Shaping an antibody interface against a MarR family regulator

How does an antibody grip a surface where nonpolar side chains lie among histidines, charged groups and exposed backbone? Covering the greasy parts pays, but burying a polar group without a partner costs. That was the problem posed by this site on a MarR family winged helix-turn-helix transcriptional regulator from Streptomyces.

The target sequence was: MTSRTTALDRLLTLAGRLTEVMERGMAERGLNRAQATLLMVLHHGGPTVQRGLSQALGVTPRHVTGLVDTLEAEGWVERRPHPTDRRASMVTLTTKGEAAVTTMNEERRNWAEQLFAKVPESELHTFIAILDTLDSCVAPKGEQPHCAS

The starting antibody Fv was: VH: QVQLPESGPRLVKPSETLSLTCSVSGESISSDGDYWTWIRQHPGKGLEWIGNIDSNGNTYYSPSLKTRLTISIDTSKNQFYLRLNSATAADTAVYYCARKRGRSRKKKKITVKRRVWGQGTTVTVSS VL: DIVMTQSPLSLPVTPGEPASISCRSSQSLLTGNGVNLLDWYLQKPGQSPQLLIYLAKLRASGVPDRFSGSGSGTYFTLKISRVEAEDVGVYYCMQRHDAPNTFGQGTKVEIK

In silico complex, binder last:
């Protein structure tokens, strides 16, 4: 077993554990990963037509419709008329939706502070650089990796 | 609509303080969730972010400028300000103010808020 | 600071032909929820910068369909499917993942 294999195994194991913790926090609010991502797109981008959400999430328009229907029924988002196209609607966060995103972001920041509390700043910068290097080696579907020498 | 004219001295002597005002019209600077931003563009170069301030006075500064930089806000005048101490020739640039993400909660209609930039003002640091 | 590197820095184009600009960040701009905090701006001659694409993929209001954004993590692309004369100017990518928010060097698009 090589140190590279050990590093990969440790990274995959830790990533799985962190993902479970985050998904559990979202589930406590009644949100799954796709729903939370939709709320984050609205938070960062403002009101968005459903086609824009489909593009941002990389999912079908029918899937977005289902997510929005559920989120609207539970009060996280609302549909409003598009200001210039009567046949389109804009999806926007409600006050409840904004509060949820704000709380989730605060919890993420606090968790990051705890997770890295004993890691010196210089080592943290090195760790981030390593992760970014690895990220450039894992190209999205249909794109070229950018780490080959 | 929303306008963000920049004003202040166009010529600043080295070691003096570079001071600019952004006057916001067409909306209140007190809007919840808004960030008011300074950005500069050096001659023949790209854009450089300087810092943000929110309506409560909380600031975020570029680390490279932080020791010389003060951004402040006056909600009663609907203005926010840039002060950069100990100016050098390297501070010669076009300075822009901008609104970063704003939301209106007074109206029942949903409005897509665009990022809005001022026209820019050129500041030269020279003796 | 996150360094943003654009390529090419100069892009002479023929109207009607496609154009592509790349942007590379020194750190991932991807959030934990799969959202990339990368925006594209166009600064037309004599004008202040205008938002073109936000969150890597979303066109700002009033931006024509010929503009599209793609990419994730550390590598992003802006494409113009058919360049028009009005598309000339300097294109910037900007990250808003970390403070200070930083820009690429710019790509000057001009007609051949």
């Amino acid at each position: 077993m090589t140190s590279r294999t050990t590093a990969l195994d440790r990274l995959l194991t830790l990533a799985g554990r962190l993902t479970e913790v985050m998904e559990r926090g979202m589930a406590e609010r009644g949100l799954n990963r796709a729903q939370a991502t939709l709320l984050m797109v609205l938070h960062h981008g403002g009101p968005t037509v459903q086609r824009g959400l489909s593009q941002a999430l990389g999912v079908t328009p029918r899937h977005v419709t289902g997510l929005v229907d559920t989120l609207e029924a539970e009060g996280w988002v609302e549909r409003r008329p598009h200001p210039t196209d009567r046949r389109a609607s804009m999806v926007t966060l409600t006050t409840k939706g904004e509060a949820a995103v704000t709380t989730m972001n605060e919890e993420r920041r606090n968790w990051a502070e705890q997770l890295f509390a004993k890691v010196p700043e210089s080592e943290l910068h090195t760790f981030i650089a390593i992760l970014d290097t690895l990220d450039s080696c894992v190209a999205p579907k249909g794109e070229q990796p950018h780490c080959a020498s | 609509q929303v306008q963000l004219p920049e004003s202040g001295p166009r010529l600043v002597k080295p070691s003096e303080t570079l001071s600019l005002t952004c006057s916001v019209s067409g909306e209140s600077i007190s809007s919840d969730g808004d960030y008011w931003t300074w950005i500069r563009q050096h001659p023949g170069k790209g854009l450089e972010w300087i810092g943000n301030i929110d309506s409560n006075g909380n600031t975020y500064y570029s680390p490279s400028l932080k020791t010389r930089l003060t951004i402040s806000i006056d909600t009663s005048k609907n203005q926010f300000y840039l002060r950069l101490n100990s100016a050098t020739a390297a501070d010669t640039a076009v300075y822009y103010c901008a609104r970063k993400r704003g939301r209106s909660r007074k109206k029942k209609k949903i409005t897509v808020k665009r990022r809005v930039w001022g026209q820019g003002t050129t500041v030269t640091v020279s003796s | 600071d996150i360094v943003m590197t654009q390529s090419p820095l100069s892009l002479p184009v023929t109207p009607g032909e496609p154009a592509s600009i790349s942007c590379r960040s020194s750190q991932s701009l991807l959030t934990g929820n799969g959202v990339n905090l990368l925006d594209w701006y166009l600064q037309k001659p004599g004008q202040s910068p205008q938002l073109l694409i936000y969150l890597a993929k979303l066109r700002a209001s009033g931006v024509p369909d010929r503009f599209s954004g793609s990419g994730s993590g550390t590598y992003f692309t802006l494409k113009i499917s058919r360049v028009e004369a009005e598309d000339v100017g300097v294109y910037y990518c900007m990250q808003r993942h970390d403070a200070p928010n930083t820009f690429g060097q710019g790509t000057k698009v001009e007609i051949k």

Binder residues carry H: or L: for the heavy or light chain, numbered sequentially along each, and target residues have no prefix. All structures and effects came from computation, and none from experiment.

1. The mutant L:S28→N/L:L58→Q was predicted to bind more weakly than the starting design. Originally, the backbone of L:S28 in CDR-L1 hydrogen-bonded to D132, and L:L58 in CDR-L2 lay against the helical residues G52 and A56. The mutant could not be placed reliably, so a poor match between glutamine and that patch was only a possible cause.

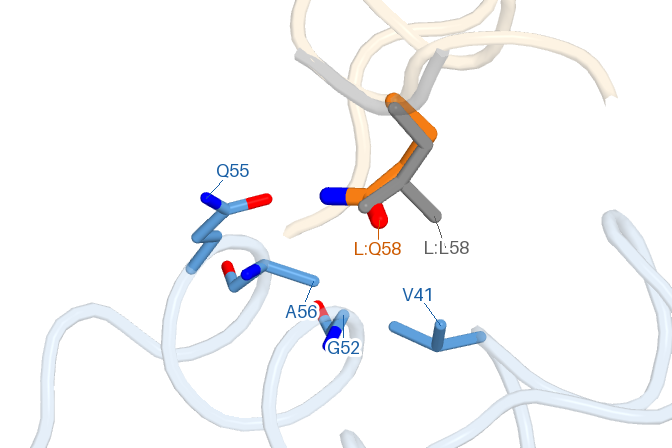
L:L58→Q is shown near V41, G52, Q55 and A56, with the old side chain gray, the new one orange and target residues blue. In every panel, a dashed line is a polar contact in that particular model; the text follows the consensus of the predictions, so the two can differ.

2. With H:T111→S/L:N33→F, predicted binding was greatly improved. L:N33 had touched M40 and hydrogen-bonded to T37 and R108, whereas phenylalanine spread across M22, M26, A36, T37 and M40. H:S111 merely gave up a faint touch on P47. Burying a ring among methionines was the likelier source of the gain, though it was not tested alone. This became the best design so far.

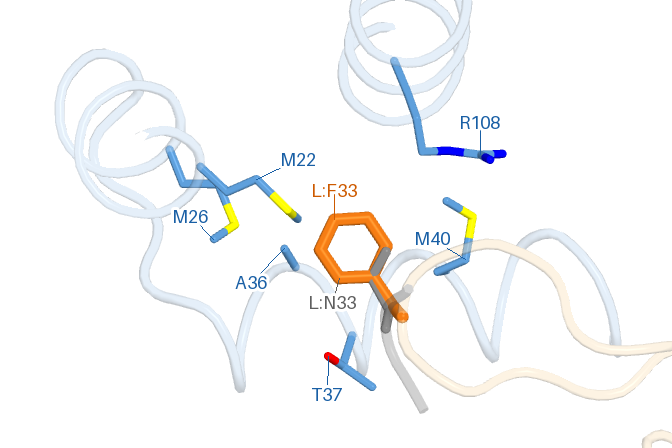
L:N33→F is shown with M22, M26, A36, T37, M40 and R108.

3. L:L37→Q/L:S61→G was predicted to be severely damaging. L:L37 had rested against H44, while L:S61 only grazed H82 and T84. No dependable model of the complex emerged, leaving the loss of nonpolar cover for H44 a tentative explanation.

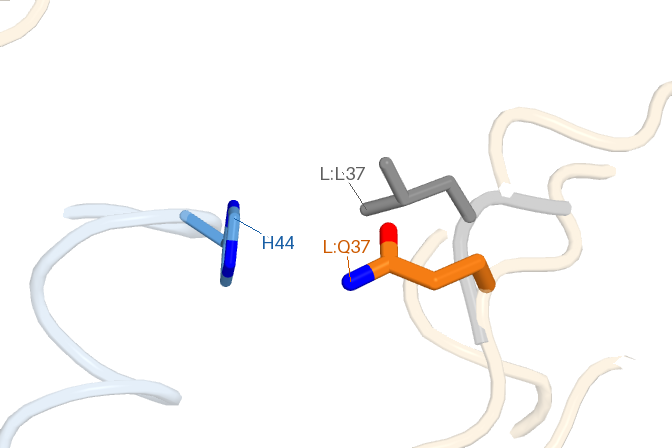
L:L37→Q is shown beside H44.

4. H:N58→S/L:V35→I/L:A60→D was predicted to be advantageous. Only L:35, in CDR-L1, consistently reached the target, meeting M40, V41 and H44 both before and after. Isoleucine's extra carbon may have filled that helical surface better, although the other substitutions could have contributed. All three were carried forward.

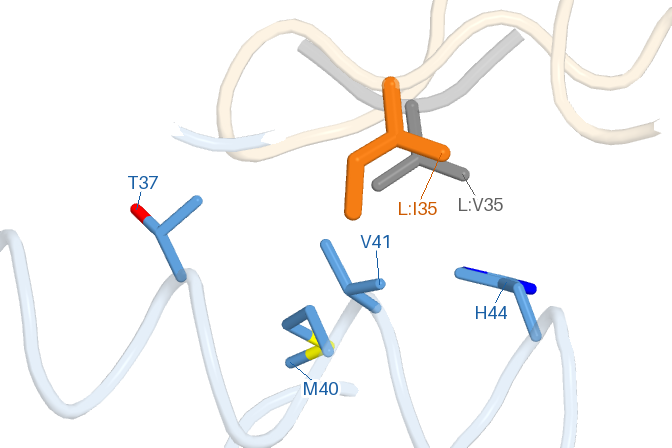
L:V35→I appears with T37, M40, V41 and H44.

5. Predicted binding was sharply reduced by L:S28→R/L:T31→A/L:F33→T. L:R28 gained a salt bridge to D135, but L:A31 nearly lost hold of H44. L:T33 reached only T37, albeit with a hydrogen bond, where the ring had also covered M26, A36 and M40. The polar gains apparently could not repay the lost packing.

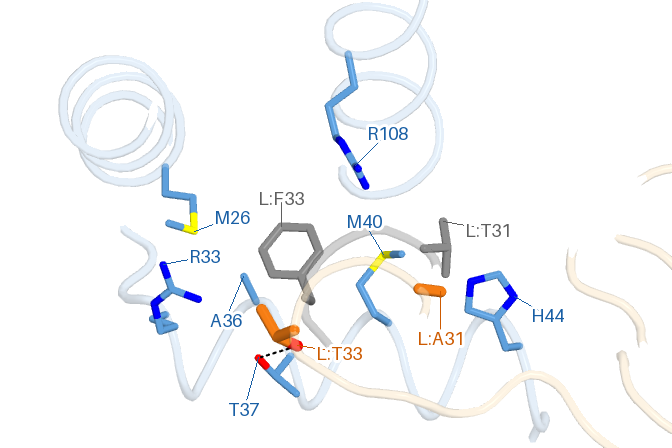
L:F33→T and L:T31→A appear with M26, A36, T37, M40 and H44.

6. H:R103→G/H:K108→A was predicted to be tolerated. In CDR-H3, H:103 lost its hydrogen bond and packing with H43, while H:108 shed both a salt bridge to E78 and a like-charge approach to R80. Contacts appeared elsewhere, including H:V112 with M90, so gains and losses may have cancelled. Neither substitution was kept here.

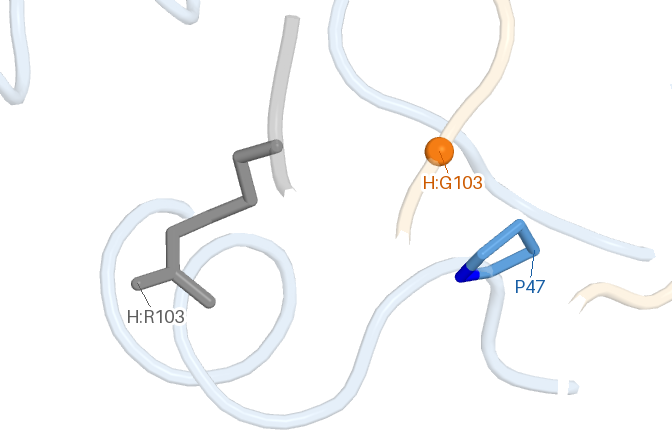
H:R103→G is shown near P47, with the old binder laid onto the new pose.

7. H:R105→Y/L:R59→T left predicted binding essentially unchanged. At H:105, a glancing contact with T95 became a backbone hydrogen bond, which needs no particular side chain, and L:59 skimmed Q55 either way. Both arginines seemed peripheral, and the best design so far stood.

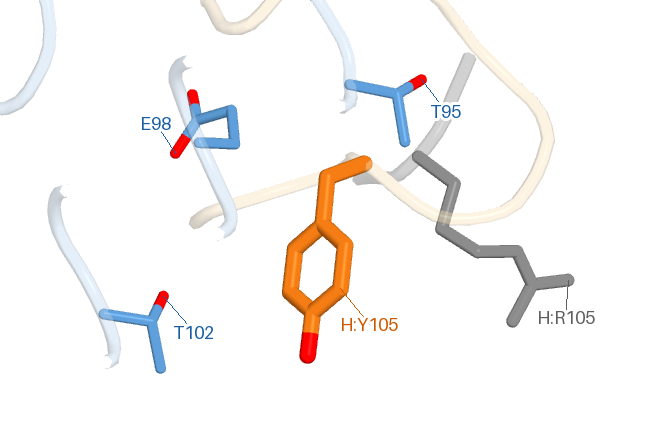
H:R105→Y is drawn with T95, E98 and T102.

8. The mutant L:I35→T/L:Y54→W/L:S61→L was predicted to bind far more weakly. L:I35 had covered M40, V41 and H44, the framework residue L:Y54 had lain over G45, and L:S61 had brushed H82. Added polarity at L:35 or bulk at L:54 could have been responsible, but the mutant's placement was too uncertain to tell.

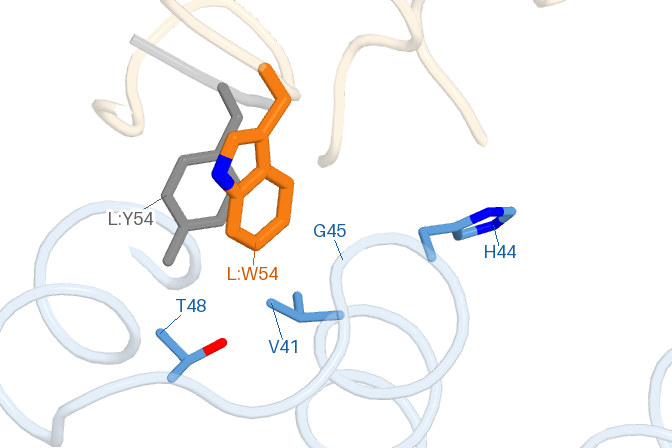
L:Y54→W is drawn with V41, H44, G45 and T48.

9. For L:L37→R/L:Y54→R, predicted binding was reduced. L:R54 replaced ring packing at G45 with hydrogen bonds to the backbone of G45 and P47, while L:R37 scarcely reached H44. Flexible, charged side chains seemed poor replacements for close packing here, even with new hydrogen bonds.

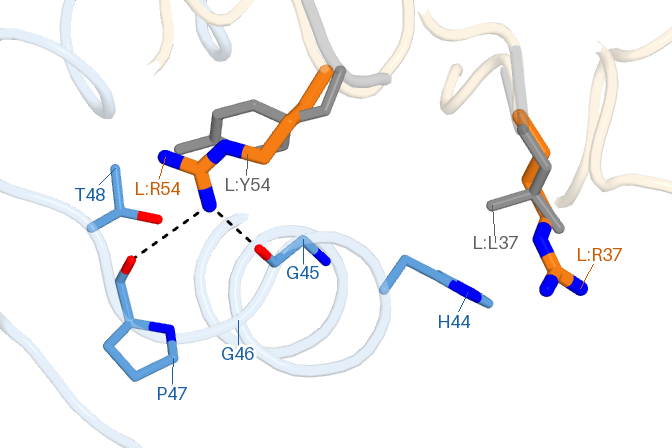
L:Y54→R and L:L37→R appear beside the stretch from H44 to T48.

10. After H:R103→S/L:G34→E, predicted binding was about the same. Serine gave up the arginine's contacts with H43, and L:34 made no lasting contact as either residue. The link to H43 again looked dispensable, and the mutant was not adopted.

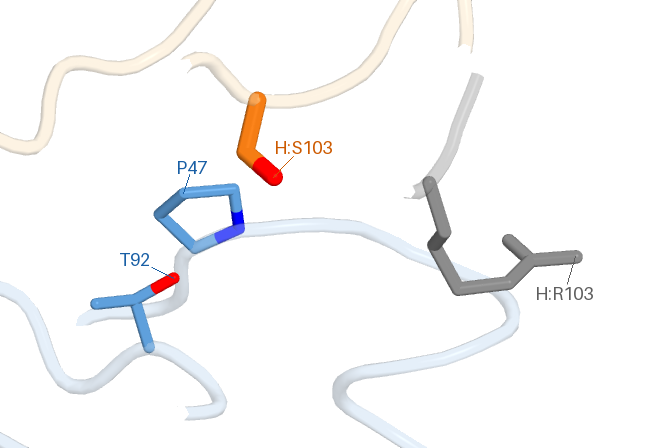
H:R103→S is shown near P47 and T92, with the old binder superimposed on the new pose.

11. L:L58→F/L:R96→F was predicted to be tolerated. The binder shifted, and L:F58 met V41, L53 and A56 instead of G52, Q55 and A56. L:96, in CDR-L3, lost its hydrogen bond to the H44 backbone, while H:R114 found one to the G45 backbone. This looked like an even trade and was not carried forward.

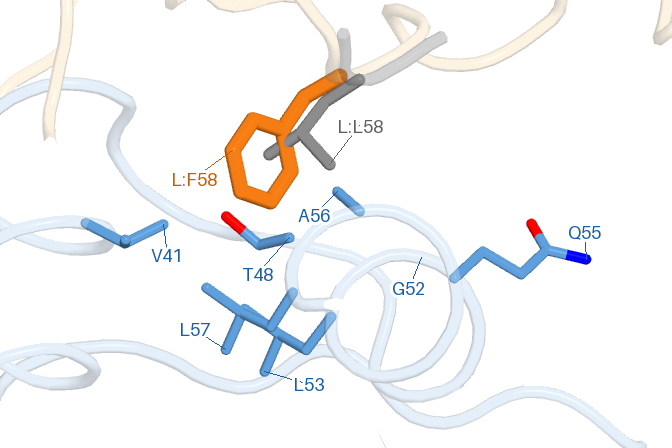
L:L58→F is shown among V41, G52, L53, Q55 and A56.

12. H:S111→K/L:L58→R was predicted to be highly damaging. H:S111 had sat at the fringe of G46 and P47, and L:L58 against G52, Q55 and A56. Long cationic side chains may have fitted these places poorly, but no trustworthy bound structure was available to show it.

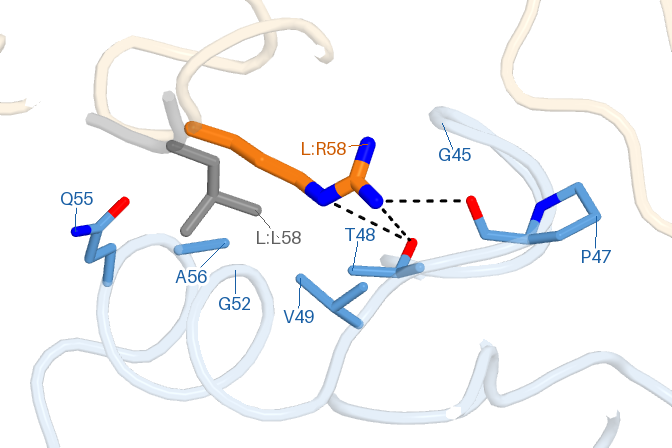
L:L58→R appears with P47, G52, Q55 and A56.

13. The mutant H:K108→A/H:V112→P was predicted to bind more tightly. Alanine surrendered the E78 salt bridge but removed a positive charge near R80, to which its backbone now hydrogen-bonded. Proline settled against P83, where valine had held nothing consistently. The binder shifted, adding hydrogen bonds from H:R101 to P47 and H:S104 to R80. Since the same alanine had brought no net gain in mutant 6, the proline or the pairing probably mattered. Both entered the best design so far.

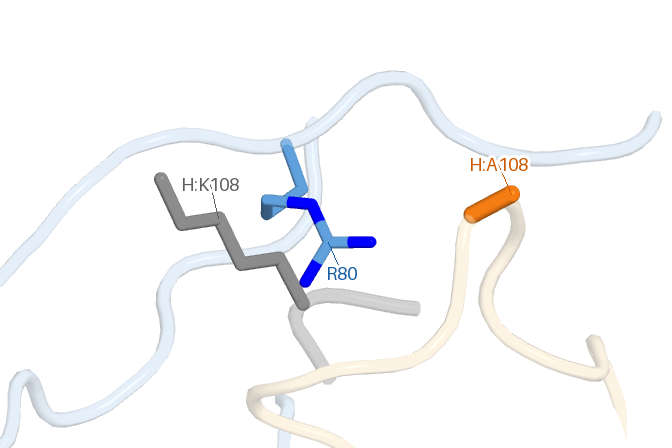
H:K108→A is shown beside R80, with the old binder overlaid on the new pose.

14. With H:S104→P/L:H97→Y, predicted binding was improved. Proline exchanged the backbone hydrogen bond to R80 for packing against the strand residues R80 and T92, and neighbouring H:R103 gained contact with L93 and T94. L:97 engaged the target neither before nor after. Proline may have both filled space and stiffened CDR-H3, though an indirect effect of tyrosine remained possible. Both were kept.

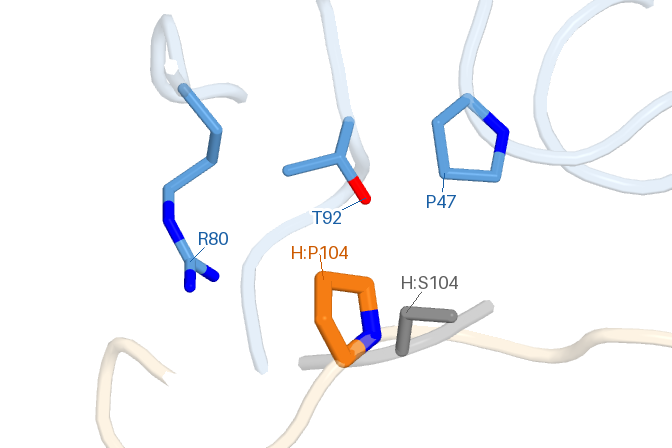
H:S104→P is drawn with P47, R80 and T92.

15. L:T31→S/L:L37→R reduced predicted binding greatly. L:31 stayed marginal to H44, and L:R37 kept the packing against that histidine while adding a hydrogen bond. These local contacts did not explain the drop. The cost of burying a charge may have contributed, as may contacts lost between L:F33 and R108 and between H:R103 and T94.

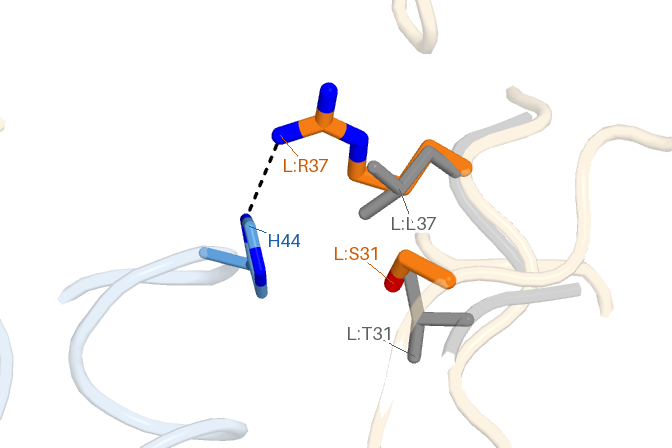
L:L37→R and L:T31→S are drawn beside H44.

16. L:L37→I/L:L58→Y was predicted to be damaging. Isoleucine still leaned on H44. Tyrosine touched A56 and hydrogen-bonded to its backbone, but left G52 and Q55, while adjacent L:K57 lost its hold on Q55 and A56. A poorer fit along this helix was a plausible cause.

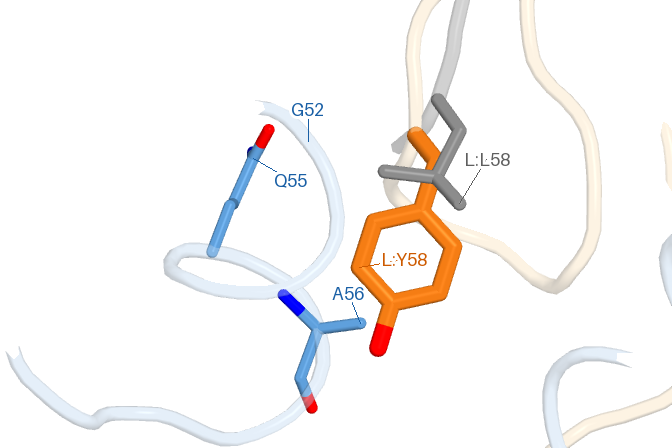
L:L58→Y appears with G52, Q55 and A56.

17. The mutant L:L55→S/L:L58→H was predicted to bind much more weakly. Serine no longer reached H44 as leucine had, and histidine retained Q55 and A56 but not G52. Replacing both leucines probably stripped CDR-L2 of useful nonpolar surface.

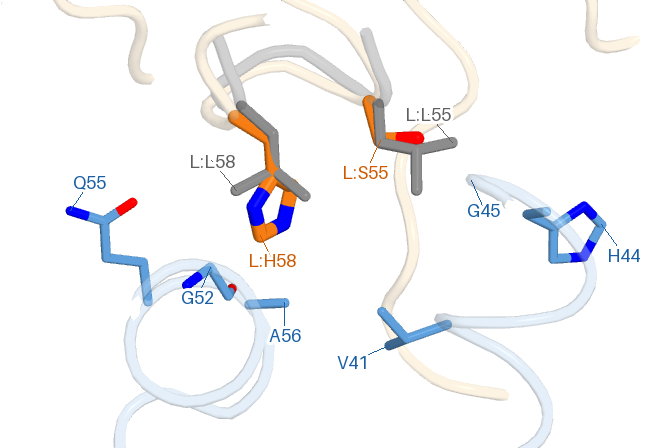
L:L58→H and L:L55→S are shown with H44, G52, Q55 and A56.

The best design overall was mutant 14, which was predicted to bind far more tightly than the start, with a confidently modelled interface. It carried H:N58→S/H:S104→P/H:K108→A/H:T111→S/H:V112→P and L:N33→F/L:V35→I/L:A60→D/L:H97→Y.

Its sequence was: VH: QVQLPESGPRLVKPSETLSLTCSVSGESISSDGDYWTWIRQHPGKGLEWIGNIDSNGSTYYSPSLKTRLTISIDTSKNQFYLRLNSATAADTAVYYCARKRGRPRKKAKISPKRRVWGQGTTVTVSS VL: DIVMTQSPLSLPVTPGEPASISCRSSQSLLTGFGINLLDWYLQKPGQSPQLLIYLAKLRDSGVPDRFSGSGSGTYFTLKISRVEAEDVGVYYCMQRYDAPNTFGQGTKVEIK

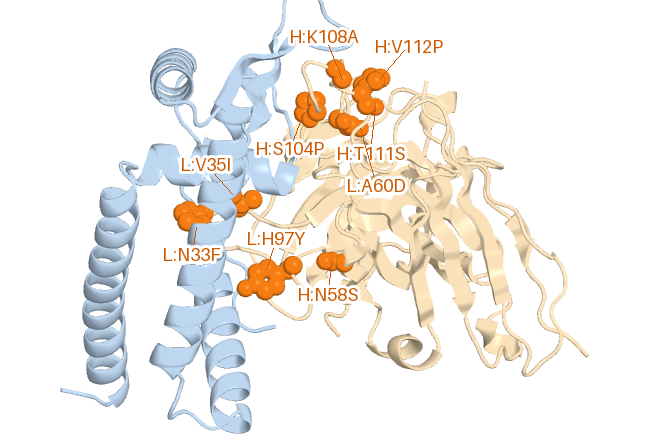
The whole final complex is shown with the target pale blue, the binder pale orange and side chains that differ from the start as orange spheres.

What, then, did this target want? Substitutions always came in groups, so each position's preference remained an inference. On the helices, the predictions favored nonpolar light-chain residues: an aromatic ring at L:33 over A36, T37 and M40, isoleucine at L:35, and leucines at L:37 and L:55 around H44. They also favored keeping L:Y54 over G45 and a hydrocarbon side chain, leucine or phenylalanine, at L:58 near A56.

On the strands and adjoining loops, the predictions favored a CDR-H3 with prolines at H:104 and H:112 and a small, neutral H:108 near R80. H:I110 supplied further packing, and H:R101 and H:R114 hydrogen-bonded to the target backbone, though these three were never varied.

The predictions argued against polar or charged replacements at the light chain's packing positions, particularly L:37 and L:58. Mutants that gave up nonpolar side chains there were predicted to bind more weakly even when they gained a hydrogen bond or a salt bridge.